# Tuning a nanobody against a DUF1499 protein

The surface covered by this nanobody was a stretch of β-sheet and the adjoining loops on a DUF1499 domain-containing protein from Actinomycetes. It mixed small hydrophobic side chains with charged ones and a loop tryptophan. All structures and binding effects described here were predicted, not measured.

Target sequence: MGLFASNGTLEKSYSDDVDAVRTAITEHCREQGHHLGSVSQDQMRFEVSTKRTAMNWGTAVVLTLTPTGSGTNVVIDYDNVDGSPRALMDGRKNTKTITKFVDGLSATLHG

Starting nanobody: QVQLVESGGGLVQPGGSLRLSCAASGSISSIWLMGWYRQAPGEQRESVASMFSDGEIKYADSVKGRFTISRDNAKNTVALQMNSLKPEDTAVYYCHAIQLAGGKVHKYWGQGTQVTVSS

This is the structural model for those sequences.
Amino acid sequence: MGLFASNGTLEKSYSDDVDAVRTAITEHCREQGHHLGSVSQDQMRFEVSTKRTAMNWGTAVVLTLTPTGSGTNVVIDYDNVDGSPRALMDGRKNTKTITKFVDGLSATLHG
Amino acid sequence: QVQLVESGGGLVQPGGSLRLSCAASGSISSIWLMGWYRQAPGEQRESVASMFSDGEIKYADSVKGRFTISRDNAKNTVALQMNSLKPEDTAVYYCHAIQLAGGKVHKYWGQGTQVTVSS
């Protein structure tokens, strides 16, 4: 994990069905102020831009849902825009933002 | 699948101005961000300015008030107007784009254009 790494892929399995996961993505984005962009025609791919601030230029996120026999698998591809000076990066990896996003999604499903 | 071509770099005296341009071609319909990064010798690449697809603009603090990013939608180009240039602005400037396509986030870089601010 390098100091300049801004992108990655995560995979998360939920016991919830695809409709529940879709609703949670929409609600989580609404609650947190993230922008929900394009949704694929089959409603299995969601493009999200996380909220931007002065020090966080946001993260581009693509979530791909696949139904499973026991719920839904979500593949999460992301790239974080680095707006901070490089000297401030060593304790503030891009994974913090995407981890918070994923944790919030999981909480929306179970809260 | 997206190609970025920069132009406009050069040698300029302190206090001078330069205008960089970056043209995007290829499958450009889903570009989420276009912007500029720079890298000075011995340093890590750093963000300079970005324009997001919703029209929002972000600048690094070090260039705010001196640099202006703009877009020509007809030509699918972004430009960086650099005024009041300082020796510390000397770097290779890279055009950068992020595209959301095919279930993935794609990142593109130009080959870079040298900007040198020296007496």
């Amino acid at each position: 994990m390098g100091l300049f790494a801004s992108n990655g892929t995560l995979e998360k399995s939920y016991s919830d069905d695809v409709d529940a996961v879709r609703t949670a993505i929409t609600e989580h984005c609404r609650e947190q102020g993230h922008h929900l962009g394009s949704v694929s025609q089959d409603q299995m791919r969601f493009e999200v831009s996380t909220k931007r601030t002065a020090m966080n230029w946001g993260t581009a996120v693509v979530l791909t849902l696949t139904p499973t026999g026991s719920g839904t698998n979500v593949v999460i591809d992301y790239d974080n825009v680095d707006g901070s000076p490089r000297a401030l990066m060593d304790g503030r990896k891009n994974t913090k933002t995407i981890t918070k996003f994923v944790d919030g999604l999981s909480a929306t499903l179970h809260g | 699948q997206v190609q970025l071509v920069e132009s406009g770099g050069g040698l300029v005296q302190p206090g001078g101005s330069l205008r960089l341009s970056c043209a995007a071609s290829g499958s450009i319909s889903s570009i989420w961000l276009m912007g500029w990064y720079r890298q000075a010798p011995g340093e890590q690449r750093e963000s300079v300015a970005s324009m997001f697809s919703d029209g929002e603009i972000k600048y690094a603090d070090s260039v705010k008030g001196r640099f202006t990013i703009s877009r020509d939608n007809a030509k699918n180009t972004v430009a960086l107007q650099m005024n009041s240039l300082k020796p510390e602005d000397t770097a290779v400037y890279y055009c950068h784009a992020i595209q959301l396509a095919g279930g993935k986030v794609h990142k593109y870089w130009g080959q870079g254009t040298q900007v040198t601010v020296s007496s």

Numbering runs sequentially along each chain, without an antibody scheme. Every replacement was made in the nanobody, and each round was compared with the parent, the best design up to that point.

## Round 1: Phe52Trp + Leu100Arg + Lys104Arg

CDR2's Phe52 lay against target Arg52, Trp57 and Val81. In CDR3, Leu100 touched target Glu47 and Val62, while Lys104 grazed target Val62 and Asp77. The combination was predicted to destabilize the complex severely. No reliable pose emerged, leaving the cause open.

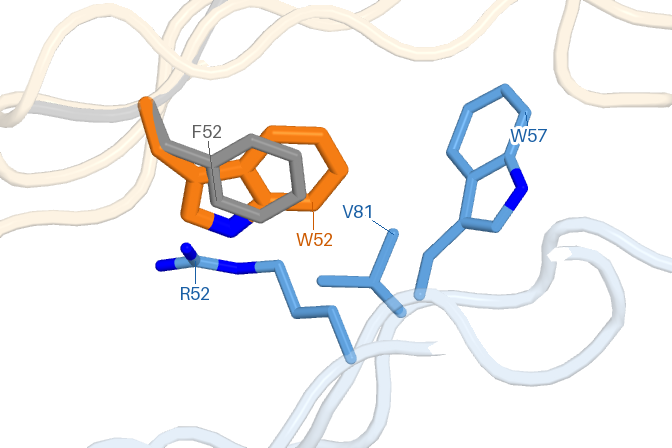
Phe52Trp overlaid on the parent's pose near target Arg52, Trp57 and Val81, with the old side chain gray, the new one orange and target residues blue. Only one of the repeated predictions is pictured each time, with dashes for its possible hydrogen bonds; only those that persist from model to model count as bonds in the text.

## Round 2: Leu33Asn

Leu33 in CDR1 rested on target Val81. Its replacement was predicted to stabilize the complex and was carried forward. Asn33 only brushed that valine, but nanobody Tyr37 now reached it and Ile98 met target Asn80. Loosening one contact may have let others settle.

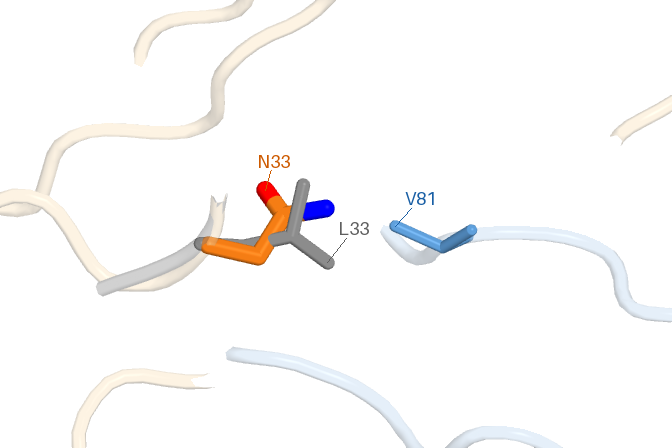
Leu33Asn beside target Val81.

## Round 3: Leu100Lys + Val105His

Leu100 contacted target Glu47 and Val62. CDR3's Val105 sat against target Ala60, Val62, Tyr78 and Asp79, with a backbone hydrogen bond to Asp77. Strong destabilization was predicted, with no trustworthy pose. Polar side chains may have suited this partly hydrophobic patch poorly.

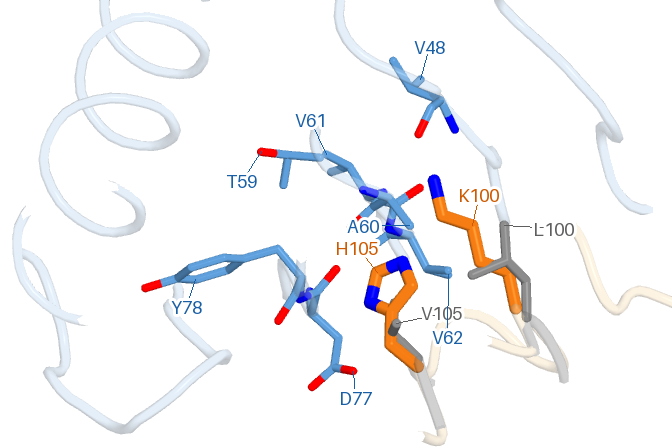
Val105His and Leu100Lys overlaid on the parent's pose near target Ala60, Val62 and Asp77.

## Round 4: Trp32Phe + Leu100Phe + Lys107Arg

CDR1's Trp32 hydrogen-bonded to target Ser49 and covered Thr59 and Ala60, while Leu100 touched target Glu47 and Val62. CDR3's Lys107 formed a salt bridge with target Asp79 and bonded to the Asn80 backbone. Predicted to stabilize the complex, this trio became the parent.

Phe32 gave up the hydrogen bond but reached target Val81, and Phe100 added target Ala60. Arg107 kept the lysine's interactions and gained bonds to target Ser6 and the Val81 backbone. Broader packing and extra hydrogen-bond donors could both have contributed.

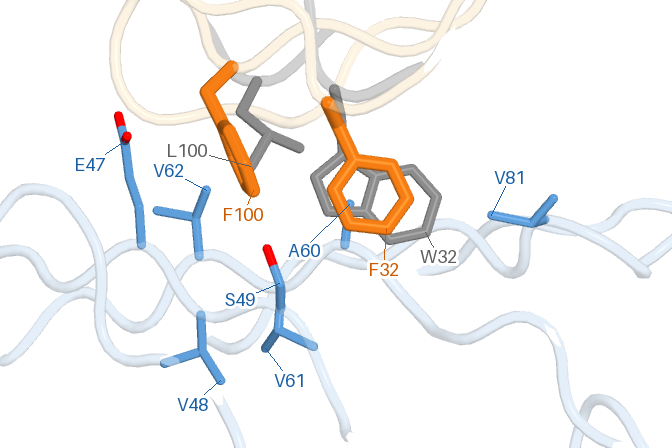
Trp32Phe and Leu100Phe near target Glu47, Ser49, Ala60 and Val62.

## Round 5: Phe100Pro

Phe100 spanned target Glu47, Ala60 and Val62. Proline was predicted to leave stability about unchanged, so the parent stayed. Pro100 retained only the glutamate contact, suggesting that the ring's extra packing was dispensable.

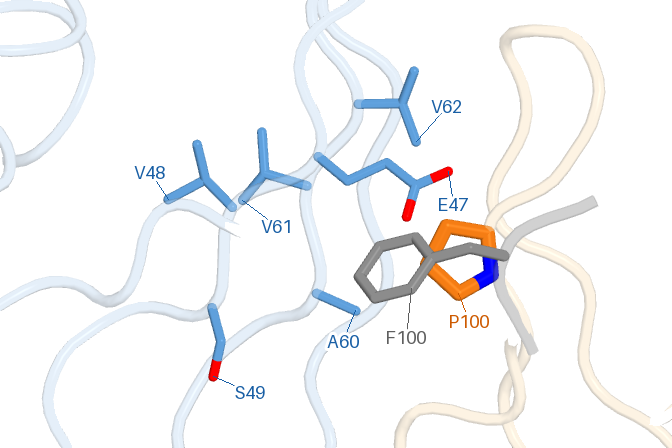
Phe100Pro near target Glu47, Ala60 and Val62.

## Round 6: Ile57Thr + His106Leu

Neither Ile57 in CDR2 nor His106 in CDR3 had a steady target contact. The pair was predicted to stabilize the complex and was kept. The new residues made no steady contact either, although nanobody Tyr37 gained a bond to the target Gly83 backbone and Lys58 met target Arg52. The effect was presumably indirect.

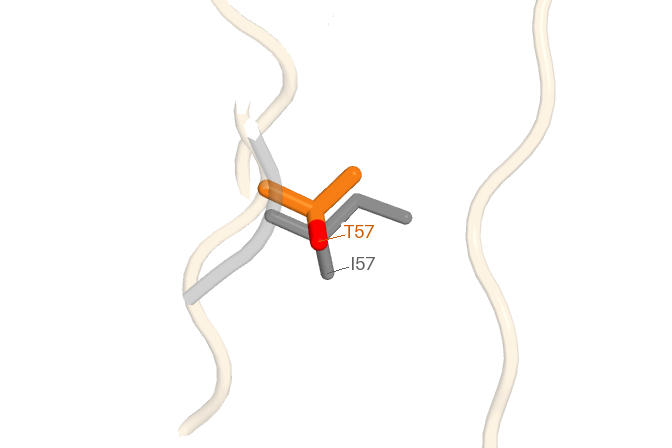
Ile57Thr, with no target residue close enough to draw.

## Round 7: Phe32Leu + Phe52Leu + Lys104Thr

Phe32 touched target Ser49 and Ala60, Phe52 lay on target Arg52 and Val81, and Lys104 skimmed the sheet. These replacements were predicted to destabilize the complex greatly. Leu32 lost target Ala60, Leu52 lost target Val81, and Thr104 remained marginal. Nanobody Asp54 also lost its salt bridge to target Arg52. Removing two rings may have left the interface underfilled.

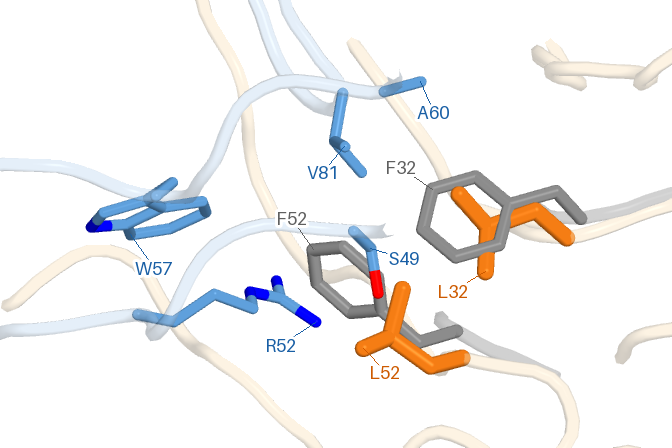
Phe32Leu and Phe52Leu near target Ser49, Arg52, Ala60 and Val81.

## Round 8: Phe32Leu + Lys58Met + Leu106His

Phe32 covered target Ser49 and Ala60, and Leu106 had no steady partner. CDR2's Lys58 lay along target Arg52 and Trp57 and bonded to the Thr53 backbone. Predicted stability was essentially the same, and the parent remained. Leu32 held both contacts this time, while Met58 kept the packing without the bond. Leucine at 32 was therefore unlikely to explain round 7 alone.

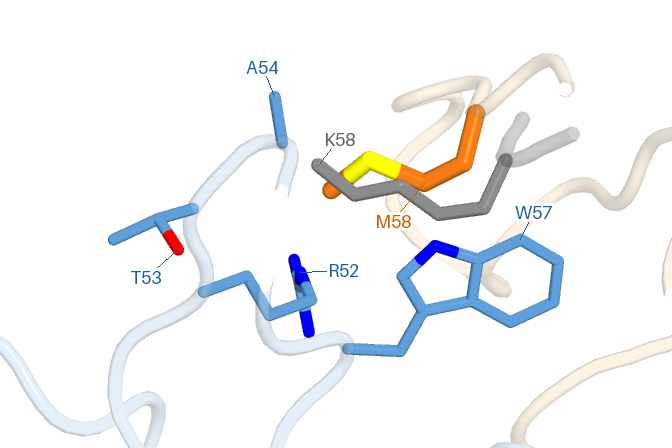
Lys58Met near target Arg52, Thr53 and Trp57.

## Round 9: Ser50Val + Glu56Asp + Arg107Ile

In CDR2, Ser50 touched target Trp57 and Glu56 paired with target Arg52. Arg107 bound target Asp79 and the Asn80 and Val81 backbone. The set was predicted to destabilize the complex. The pose shifted, though Val50 and Asp56 kept their partners. Ile107 offered only packing, so its missing polar bonds were a plausible cause.

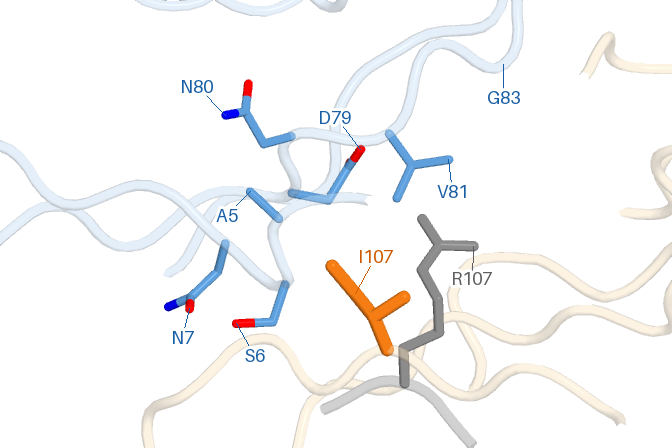
Arg107Ile near target Ser6, Asn7, Asp79 and Val81.

## Round 10: Phe32Glu + Asp54Thr + Val105Asn

Phe32 and Val105 flanked target Ala60, and CDR2's Asp54 formed a salt bridge with target Arg52. A large destabilization was predicted, and no dependable pose was found. Losing two hydrophobic side chains and a charge pair at once may have been too much.

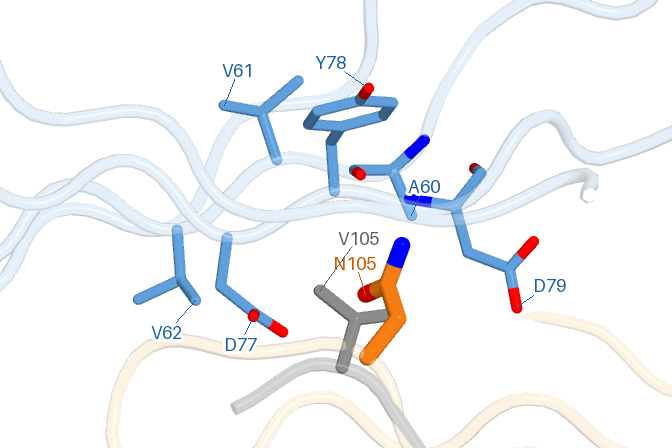
Val105Asn overlaid on the parent's pose near target Ala60, Asp77, Tyr78 and Asp79.

## Round 11: Asp54Tyr

Asp54's one partner was target Arg52. Tyrosine here was predicted to destabilize the complex. It hydrogen-bonded to that arginine and touched target His35, which apparently did not make up for the salt bridge.

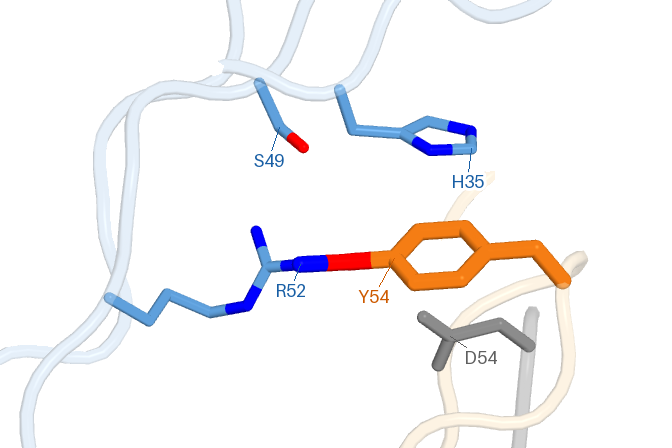
Asp54Tyr near target His35, Ser49 and Arg52.

## Round 12: Phe52Tyr + Lys104Ile

Phe52 bridged target Arg52 and Val81, while Lys104 made only glancing contacts. Together the replacements were predicted to destabilize the complex. Tyr52 bonded to the target Trp57 backbone but left Val81, and Ile104 settled against target Asp77. Either the displaced ring or a greasy group beside an acid could have been responsible.

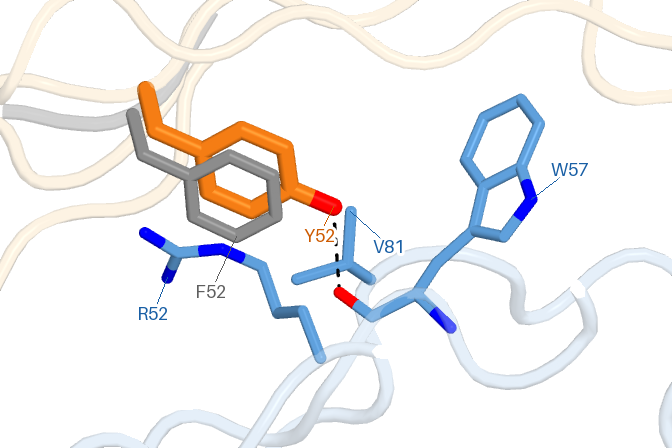
Phe52Tyr near target Arg52, Trp57 and Val81.

## Round 13: Asn33Asp + Asp54Glu + Phe100Ile

Asn33 brushed target Val81, Asp54 paired with target Arg52, and Phe100 touched target Glu47 and Ala60. The prediction was a sharply destabilized complex. Asp33 stayed marginal, and Ile100 traded target Ala60 for Val62. Glu54 made no salt bridge despite its charge, suggesting that length mattered too, although its share of the loss was uncertain.

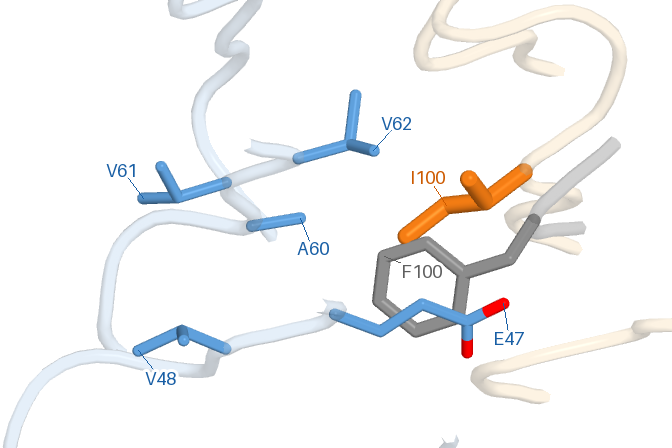
Phe100Ile near target Glu47, Ala60 and Val62.

## Round 14: Asp54Trp + Gly103Leu

Asp54 engaged target Arg52, and CDR3's Gly103 hovered near target Arg45, Val62, Thr64 and Asp77. This pair was predicted to destabilize the complex. Trp54 lay on target His35 and Ser49, and Leu103 reached target Thr64. New packing again seemed a poor trade for the salt bridge.

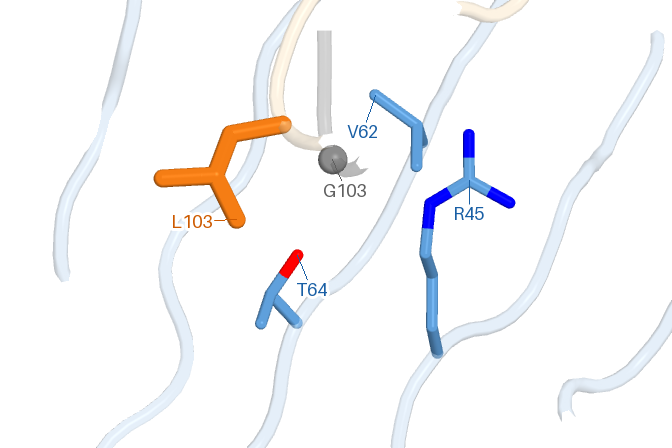
Gly103Leu near target Arg45, Val62 and Thr64.

## Round 15: Phe100Leu + Val105Thr

Phe100 touched target Glu47 and Ala60, while Val105 nestled against target Ala60, Val61, Tyr78 and Asp79. Destabilization was predicted. Leu100 swapped target Ala60 for Val62. Thr105 gained hydrogen bonds to target Asp77 and Tyr78 but lost Val61. Since position 100 had tolerated proline, the cost of burying threonine's hydroxyl was the likelier cause.

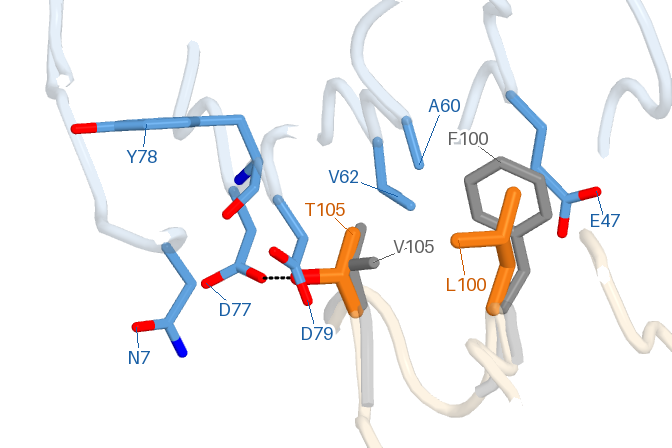
Val105Thr and Phe100Leu near target Glu47, Ala60, Asp77 and Tyr78.

## Round 16: Phe52Leu

Phe52 contacted target Arg52 and Val81. This single replacement was predicted to destabilize the complex heavily. Leu52 kept only the arginine, and nanobody Tyr37 and Ser47 lost hydrogen bonds to target Val81 and Asp82. The ring probably helped seat that target loop, and its removal could account for much of round 7.

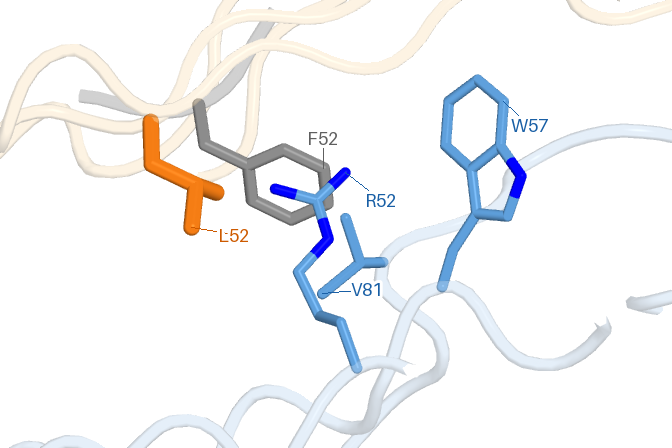
Phe52Leu near target Arg52, Trp57 and Val81.

## Round 17: Gly103Ala

Gly103 made only faint contact with the target sheet. Alanine was predicted to have little effect on stability and was not adopted. Its contacts were equally faint, suggesting spare room for a methyl group.

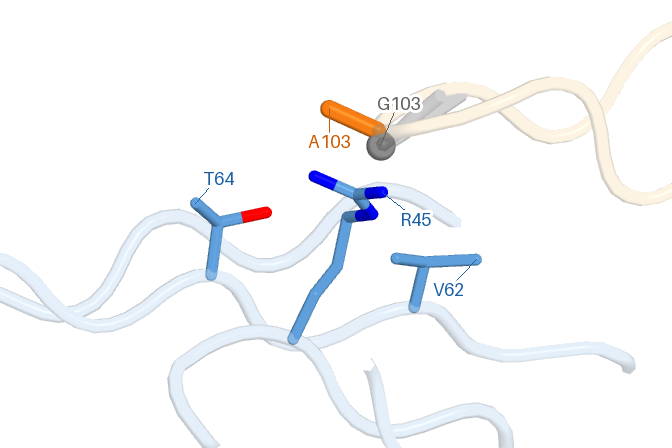
Gly103Ala near target Arg45, Val62 and Thr64.

## Round 18: Ser50Trp + Phe100Asn + Arg107His

Ser50 adjoined target Trp57, Phe100 lay on target Glu47 and Ala60, and Arg107 held target Asp79 and the nearby backbone. The three were predicted to destabilize the complex drastically. Without a credible pose, crowding at 50, polarity at 100 and lost charge at 107 all remained possible causes.

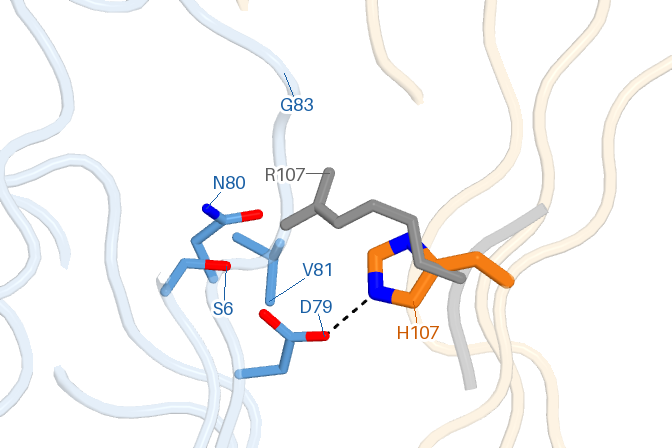
Arg107His overlaid on the parent's pose near target Asp79, Asn80 and Val81.

## Round 19: Arg107Lys

Arg107 combined a salt bridge to target Asp79 with bonds to the Asn80 and Val81 backbone. Restoring lysine was predicted to destabilize the complex. Lys107 kept the bridge and bonded to target Ser6, but both backbone bonds vanished, as did nanobody Tyr37's hold on the same loop. Arginine's branched head apparently supplied more than charge.

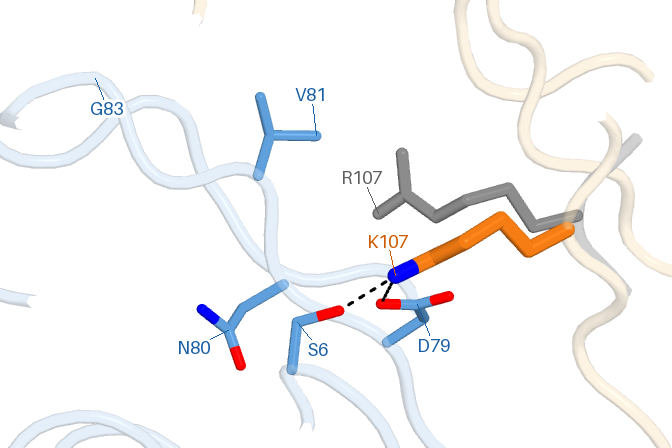
Arg107Lys near target Ser6, Asp79, Asn80 and Val81.

## The resulting design

The best design came from round 6 and carried Trp32Phe + Leu33Asn + Ile57Thr + Leu100Phe + His106Leu + Lys107Arg. It was predicted to form a far more stable complex than the starting nanobody, with a confidently modelled interface.

Its sequence: QVQLVESGGGLVQPGGSLRLSCAASGSISSIFNMGWYRQAPGEQRESVASMFSDGETKYADSVKGRFTISRDNAKNTVALQMNSLKPEDTAVYYCHAIQFAGGKVLRYWGQGTQVTVSS

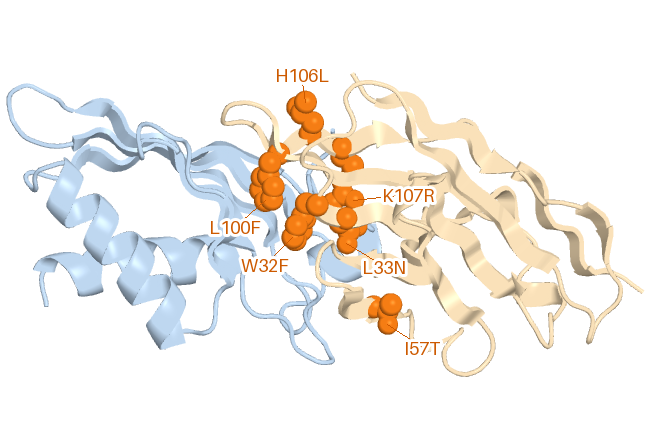
The whole final complex, with the target pale blue, the nanobody pale orange and side chains that differ from the start as orange spheres.

## What this target wants from a binder

The predictions favored three anchors, each supported by a single replacement: nanobody Phe52 between target Arg52 and Val81, Asp54 paired with target Arg52, and Arg107 binding target Asp79 and the following backbone. Framework Tyr37 and Ser47 also bonded to the target loop beyond Asp79, and several weaker variants lost those bonds.

Over the sheet around target Ala60, the predictions leaned toward valine at nanobody position 105 and nonpolar residues at 32 and 100, though that evidence came mostly from combined replacements. Asparagine was favored over leucine at 33, and Thr57 with Leu106 helped as a pair without steady target contact.

The changes to avoid, by these predictions, were removing the ring at 52, trading the aspartate at 54 for bulk, shortening the arginine at 107 even to lysine, and probably placing polar side chains on the hydrophobic part of the sheet.